# Minibinder mutants against a metal dependent phosphohydrolase

The target was a metal dependent phosphohydrolase from Rubrobacteraceae.

Target sequence: MRSTLVHEVEELVSRVGTHPVWGYGHCRRVSELARELALAERLEHDAEILHLAALLHDIGLYKAYNMREAPDHAERSAIAADRILKDADFPPRARRVIVDAVRHHPPGSRPGSSVEGALLKDAVALDYLGAVGVSRVLAMVGLEEEVPDIPAAIAHARSLHRTIPDLLIFESSRAIARERALETEGFLEDLGRSTGGLRLL

Starting binder: SIEMYRRIIKALLQEYRRVVDQLNRASDRYEAEGTEASKARVQALEAEVRAIVEKILDTFGLLWFAKEADGDE

Structure prediction before any mutation:
Amino acid sequence: MRSTLVHEVEELVSRVGTHPVWGYGHCRRVSELARELALAERLEHDAEILHLAALLHDIGLYKAYNMREAPDHAERSAIAADRILKDADFPPRARRVIVDAVRHHPPGSRPGSSVEGALLKDAVALDYLGAVGVSRVLAMVGLEEEVPDIPAAIAHARSLHRTIPDLLIFESSRAIARERALETEGFLEDLGRSTGGLRLL
Amino acid sequence: SIEMYRRIIKALLQEYRRVVDQLNRASDRYEAEGTEASKARVQALEAEVRAIVEKILDTFGLLWFAKEADGDE
């Protein structure tokens, strides 16, 4: 049985994380990916820290936690995570690790100080790639100003596949990125067959 | 800045659509005519599409980094 806090955080994020791209489903996949990376790299880690960091990492994007004075979503998420864990009397040392991991989770950011943070960062990056990643980017159509239609979404997905592999920390992450790149290549080939080489999108 | 990159992407996507429409028409003409001139036109437009796509991909990369550094949008 998960600890009472883990169960409460899971319920909270499932309730407020309703966004189709970075909501609860994304957080769950990131938690699973981070655990798989830890096992593949044979890294000692605190599974509860890693899971809580994954659940909380995008909470600053959710309407209930939008703080007008925080400069970015990772900082808003870190502030929100700190308050939630502090109010629950979570051990201060573990809380600081979770908050640091959340603060530094964006793939393009400077990495934080923990193994859990590095695992989270790579897992977040990998969820942009492959069938999952393409699906997430397509879901942005009409929700994100710079993604007004399917051609823009495809361009964005292709840009992510070019950018993300060079940001990954672990070799196991790069192996997954290569596999997911093949998924995306296959999808684009199939899409091209039905759209005159993507020109009819 | 995020807004600057958004404006650039919007302009590039509009240009992409215009050139793709030209490419589709040129491809139809080449299928009908089969001349070296019509083939050369298709190849020139394909190169132009590739160049625009490269700019779009680069600009999305810059926007994504800017959003990661400056927070959500």

All structures and effects below came from computed predictions, and none was measured.

## R17→N and L57→K

In the starting binder, R17 on helix 1 formed a salt bridge with target D149. L57 on helix 2 lay against target A155, R158, S159 and R162, its backbone hydrogen-bonded to S159. The double mutant was predicted to weaken binding greatly and was dropped. It could not be placed reliably on the target. Losing the salt bridge or putting a lysine beside two arginines could each have been responsible.

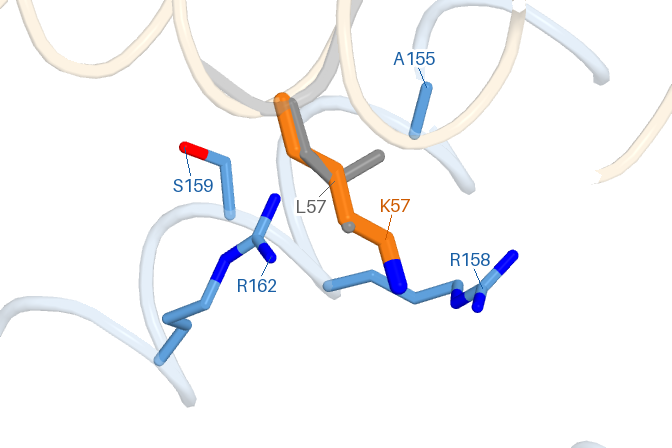
L57→K laid onto the earlier pose near target A155, R158, S159 and R162, with the old side chain gray, the new one orange and target residues blue. Each close-up shows one of several predicted models, with close polar atoms joined by dashes; the description keeps to bonds found in a majority of the models.

## E68→Q

Binder E68, late in helix 2, rested on target P106. Glutamine was expected to enhance affinity, and this mutant became the working design. Q68 reached target G108 as well as P106, suggesting that a neutral amide settled against this loop more easily than a carboxylate.

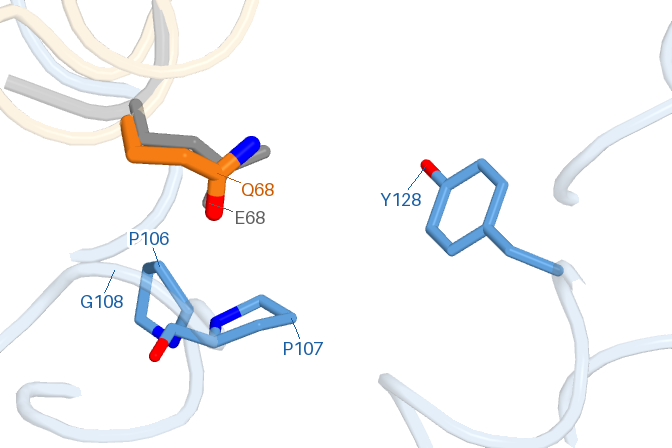
E68→Q with target P106, P107, G108 and Y128.

## L13→W and L57→S

Binder L13 on helix 1 touched target P148 and A152, while L57 met the target helix from A155 to R162. A large loss of affinity was predicted, so both leucines stayed. No dependable binding arrangement emerged. Tryptophan may have been too bulky, or serine too short to cover the helix.

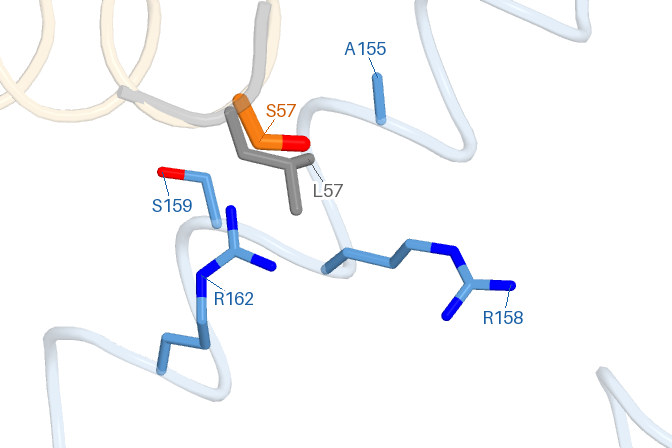
L57→S with target A155, R158, S159 and R162.

## F60→N

The ring of binder F60, on helix 2, sat against target E146, A155 and H156. Asparagine was predicted to weaken binding sharply and was not kept. The mutant's position on the target was uncertain, probably because a small polar side chain could not replace the broad aromatic surface.

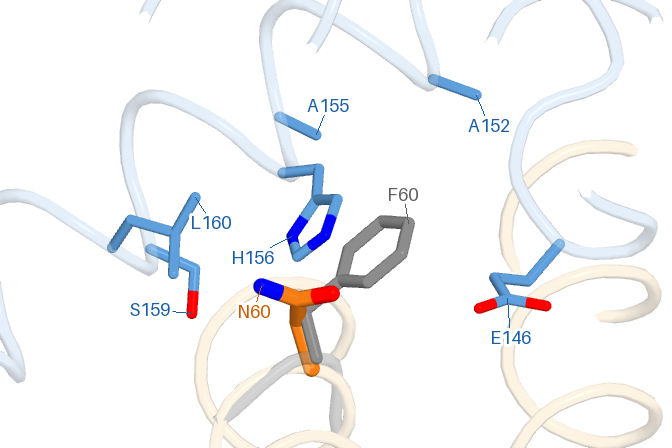
F60→N laid onto the earlier pose, among target E146, A152, A155 and H156.

## V20→Y and E54→D

Binder V20 on helix 1 grazed target R199, and E54 on helix 2 paired with target R162. Together the mutations were expected to reduce affinity severely, leaving the working design unchanged. There was no trustworthy complex to inspect. Crowding by tyrosine and the shorter reach of aspartate were both plausible causes.

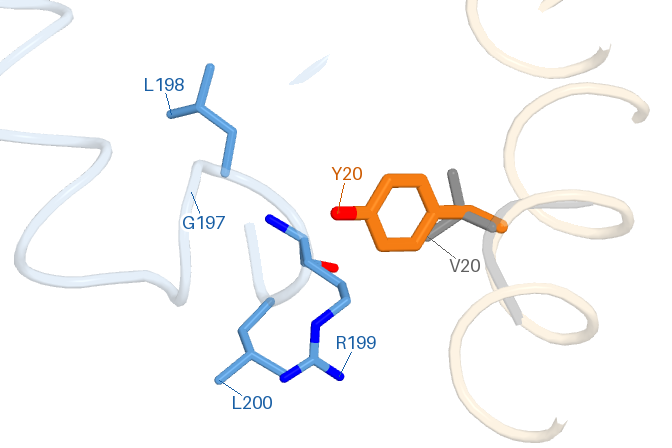
V20→Y laid onto the earlier pose, beside target G197, L198, R199 and L200.

## L57→E

Binder L57 presented a nonpolar side chain to target A155, R158, S159 and R162. Glutamate was predicted to strengthen binding and was carried forward. E57 still lay against A155 and R158, made backbone hydrogen bonds to S159 and R162, and took over the R162 salt bridge from binder E54. Binder I56 and F60 also gained contacts with target A155 and V147, respectively. Glutamate likely suited the site by combining a carbon stem for packing with a charge opposite to the arginines.

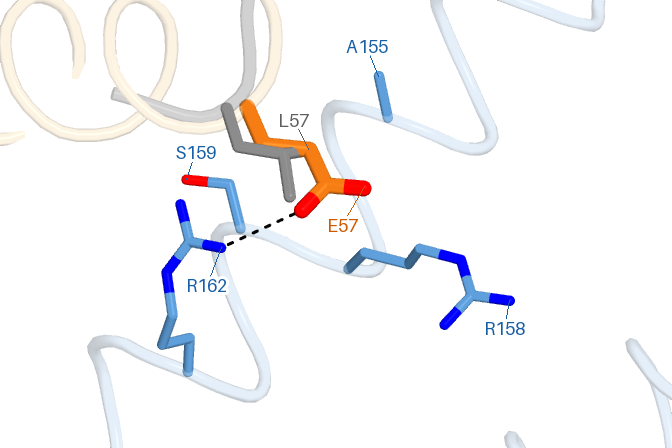
L57→E with target A155, R158, S159 and R162.

## E3→H and Q68→E

Binder E3 on helix 1 sat near the like-charged target E145. Q68 touched target P106 and G108, with a backbone hydrogen bond to S109. This mutant was expected to reduce affinity and was set aside. H3 found no lasting partner, and E68 touched only P106. Undoing the earlier glutamine mutation probably outweighed any relief of repulsion at position 3.

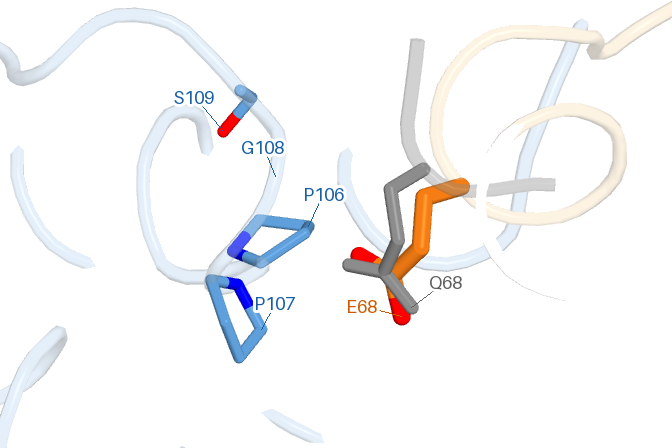
Q68→E with target P106, P107, G108 and S109.

## D72→I and E73→H

In the binder's C-terminal tail, D72 had no stable contact and E73 only brushed target L61. Stronger binding was predicted, and both mutations entered the working design. I72 lightly touched target P71 and H73, while the binder's new H73 nestled against target W22, L61 and H73. Binder Q68 exchanged its contact with target P106 for a hydrogen bond to the G108 backbone. The histidine's packing may have helped, as may the removal of two negative charges, but neither mutation was tested alone.

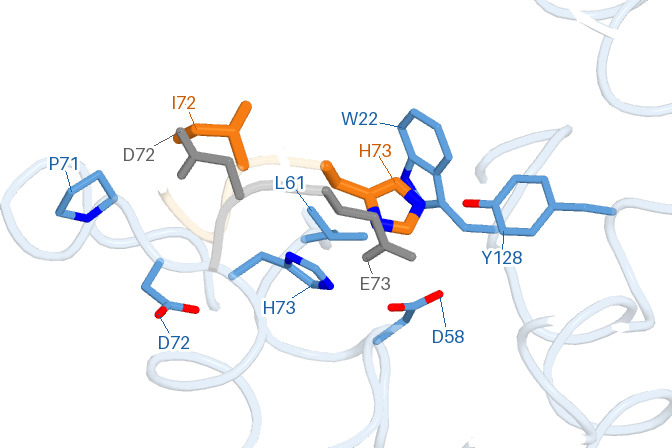
D72→I and E73→H with target W22, L61, P71 and H73.

## G71→R and H73→Q

The backbone of binder G71 hydrogen-bonded to target H73, and binder H73 lay against target W22, L61 and H73. The pair was predicted to weaken binding and was discarded. R71 only skimmed target D72, and Q73 held no steady contact. The tail may have needed glycine's flexibility, histidine's ring or both.

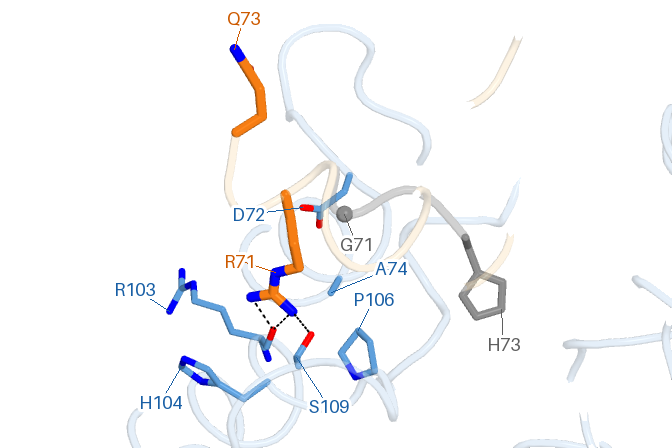
G71→R and H73→Q, with the old binder laid onto the new pose near target D72, A74, R103 and H104.

## V20→N and D58→E

Binder V20 leaned on target R199, and binder D58 on helix 2 formed a salt bridge with target R162. The mutant was expected to enhance affinity and became the working design. N20 hydrogen-bonded to the R199 backbone. E58 hardly reached R162, but binder E57 now packed against that arginine. The new hydrogen bond, impossible for a valine side chain, was a plausible contributor, though the rearrangement around R162 could also have mattered.

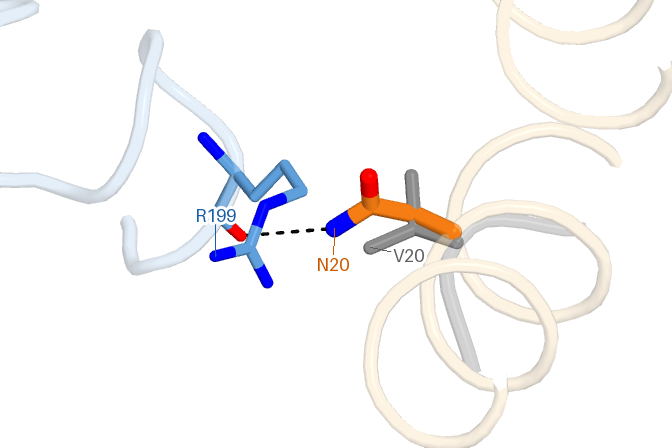
V20→N with target R199.

## F60→Y

Binder F60 now contacted target E146, V147, A152, A155 and H156. Tyrosine left predicted affinity about the same, so phenylalanine stayed. Y60 hydrogen-bonded to the E146 backbone and still met A152, A155 and H156, but no longer V147. Binder I9 lost contact with target E146, and binder E3 was no longer close to target E145. Gains and losses may have cancelled.

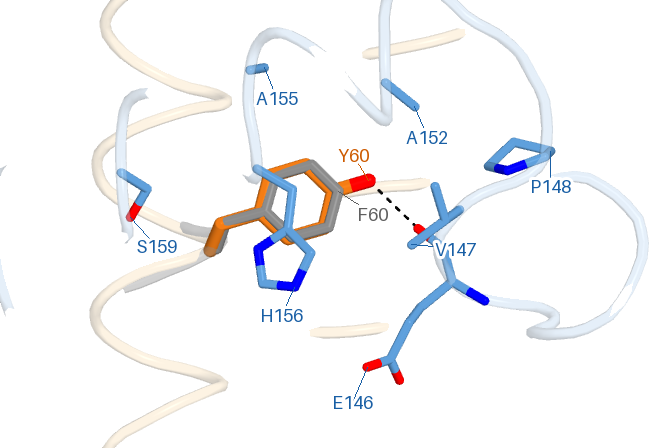
F60→Y with target E146, V147, A152, A155 and H156.

## E58→R and Q68→M

Binder E58 made glancing contact with target R162, while Q68 hydrogen-bonded to the backbone of target G108. Binding was predicted to weaken, and neither mutation was retained. R58 had no consistent partner, and M68 just grazed target P106 and P107. Methionine lacked the amide for that hydrogen bond, and arginine may have been repelled by R162.

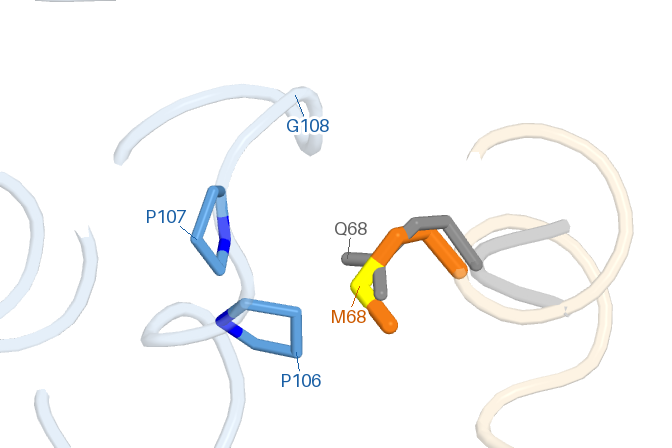
Q68→M with target P106, P107 and G108.

## R6→E

Binder R6 on helix 1 formed a salt bridge with target E146. Reversing its charge was expected to reduce affinity, and arginine remained. E6 placed a negative charge beside E146, and binder I9 lost its contact with that residue. Turning attraction into repulsion was the likely cause.

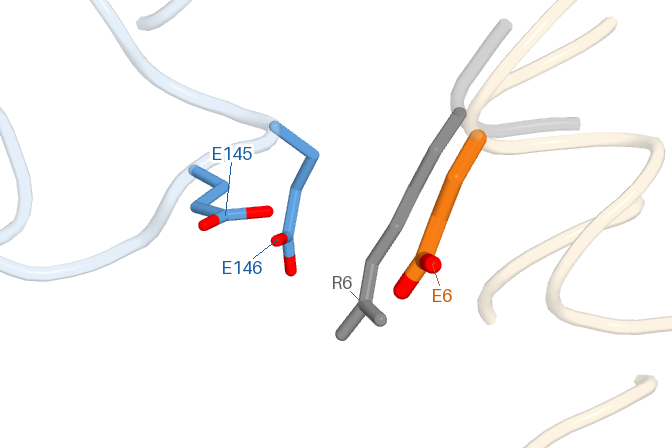
R6→E with target E145 and E146.

## N20→Y and D70→P

Binder N20 hydrogen-bonded to the backbone of target R199, and D70 at the end of helix 2 brushed target P71 and D72. This mutant was predicted to weaken binding greatly and was rejected. The binder shifted, bringing Y20 against target R93 and V97 and leaving P70 without a steady partner. Binder L23 and N24 lost target R199, and E57 stopped packing against target R162. Both mutants carrying Y20 fared badly, suggesting a poor fit for the ring, although proline could also have disturbed the helix end.

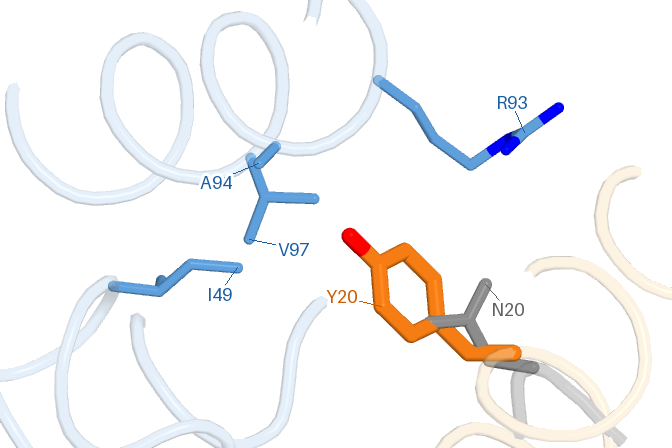
N20→Y, with the old binder laid onto the new pose near target I49, R93, A94 and V97.

## N20→G

The amide of binder N20 was bonded to the target R199 backbone. Removing the side chain was expected to reduce affinity, so the working design kept asparagine. G20 made no lasting contact, and binder I9 lost target E146, although binder R6 gained a salt bridge with target E145. The missing hydrogen bond and glycine's low helix propensity probably both counted.

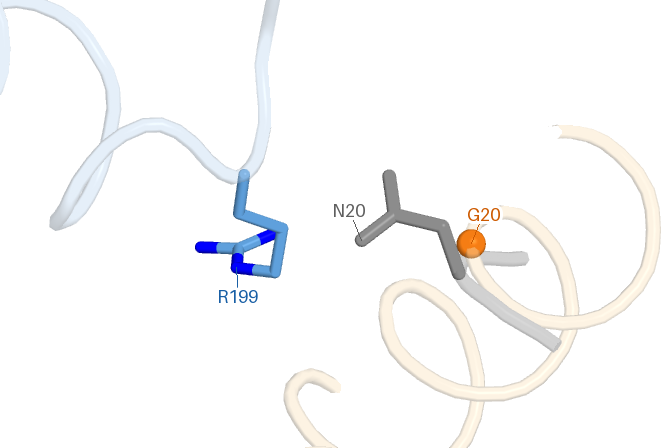
N20→G with target R199.

## R6→K and F60→Y

Binder R6 paired with target E146, and F60 lay among target E146, V147, A152, A155 and H156. No appreciable change in binding was predicted, and the working design stood. K6 touched E146 without a salt bridge, while Y60 hydrogen-bonded to its backbone and kept most of the ring's contacts. Since tyrosine alone had also made little difference, lysine appeared tolerable here, perhaps because it preserved the positive charge.

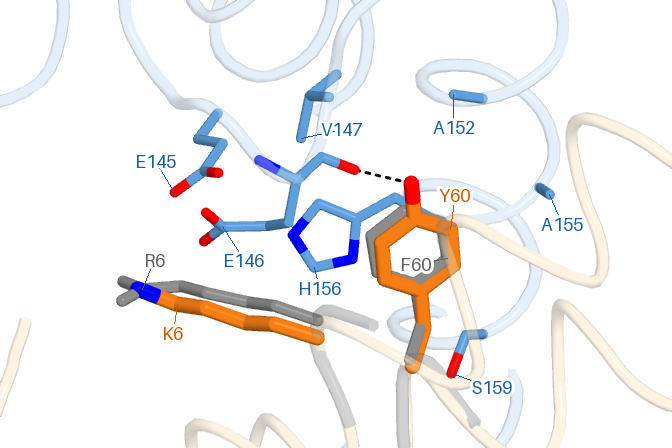
R6→K and F60→Y with target E145, E146, V147, A152, A155 and H156.

## F65→M and D70→A

On helix 2, binder F65 rested on target T163 and L167, and D70 lightly touched target P71 and D72. The mutations were predicted to strengthen binding, and both were adopted. M65 kept the same partners, and A70 grazed target D72. Binder W64 gained packing against target Y128 and H156, and binder H73 a hydrogen bond to target W22. Binder Q68 lost its bond to target G108, while I9 and E57 lost packing against target E146 and R162, respectively. Flexible methionine or helix-favoring alanine may have let neighboring residues settle better.

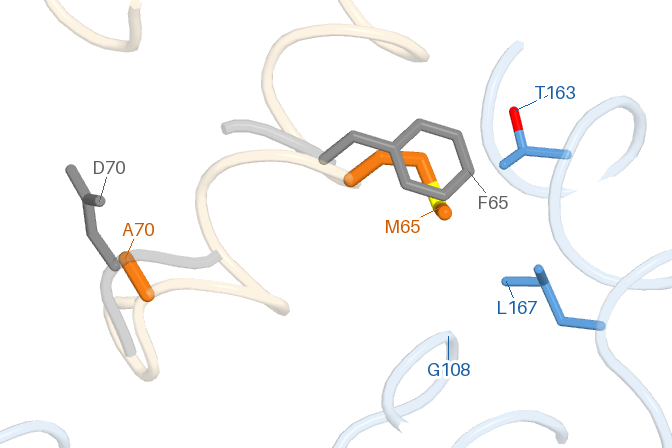
F65→M and D70→A with target G108, T163 and L167.

## Y16→F and L23→P

On helix 1, binder Y16 lay against target P151, and L23 against target R199. Affinity was expected to fall, and the mutant was not kept. F16 still met P151, but P23 scarcely reached R199. Binder R17 lost a hydrogen bond to the backbone of target L201, and binder I56 lost target A155. Distortion of the helix by proline seemed the likelier cause, though the missing hydroxyl was not tested separately.

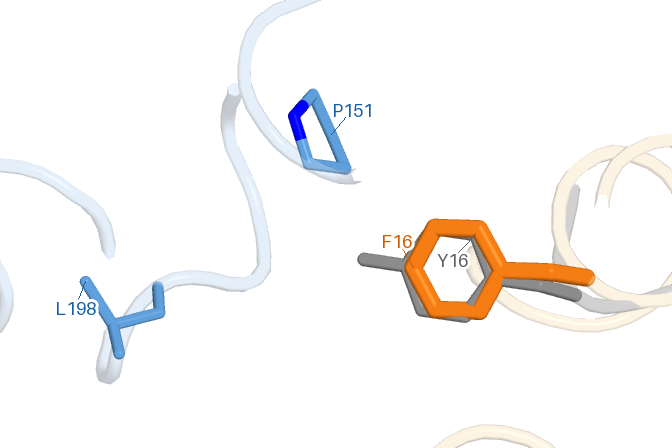
Y16→F with target P151 and L198.

## The final design and what the target wants

The best design carried V20→N, L57→E, D58→E, F65→M, E68→Q, D70→A, D72→I and E73→H, and was predicted to bind far more strongly than the starting binder.

Final binder: SIEMYRRIIKALLQEYRRVNDQLNRASDRYEAEGTEASKARVQALEAEVRAIVEKIEETFGLLWMAKQAAGIH

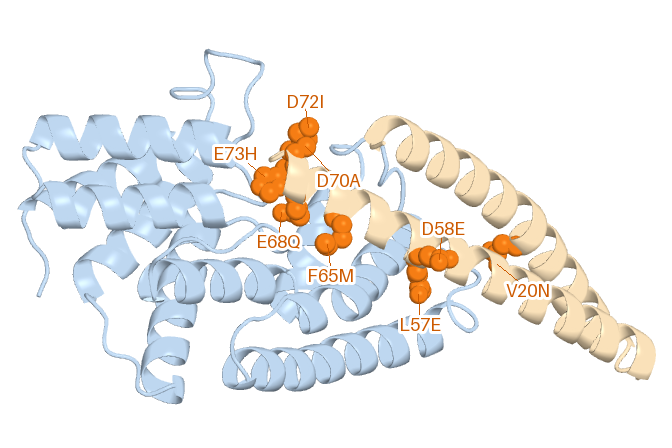
The whole final complex, with the target pale blue, the binder pale orange and side chains that differ from the start as orange spheres.

The predictions favored a hydrophobic center on binder helix 2. Position 60 called for an aromatic ring, either phenylalanine or tyrosine, against target A152, A155 and H156. Binder W64, never varied, packed broadly between target P107, Y128 and the helix from H156 to L167, with M65 alongside on T163 and L167.

Around that center they favored complementary charges: glutamate at binder position 57 facing target R162, and a positive residue at 6 facing target E146. Binder R17 and K67 added salt bridges to target D149 and E146, respectively. At the edges, the preference was for neutral amides, with asparagine at 20 reaching the target R199 backbone and glutamine at 68 beside the target P107 loop. In the tail, glycine at 71 and histidine at 73 engaged the target patch of W22, L61 and H73, though they were only varied in double mutants.

The clearest changes to avoid were a small polar residue at 60, a negative charge at 6 or 68, and glycine at 20. Double mutants also argued, less directly, against lysine or serine at 57, bulky rings at 13 or 20, and proline in either helix.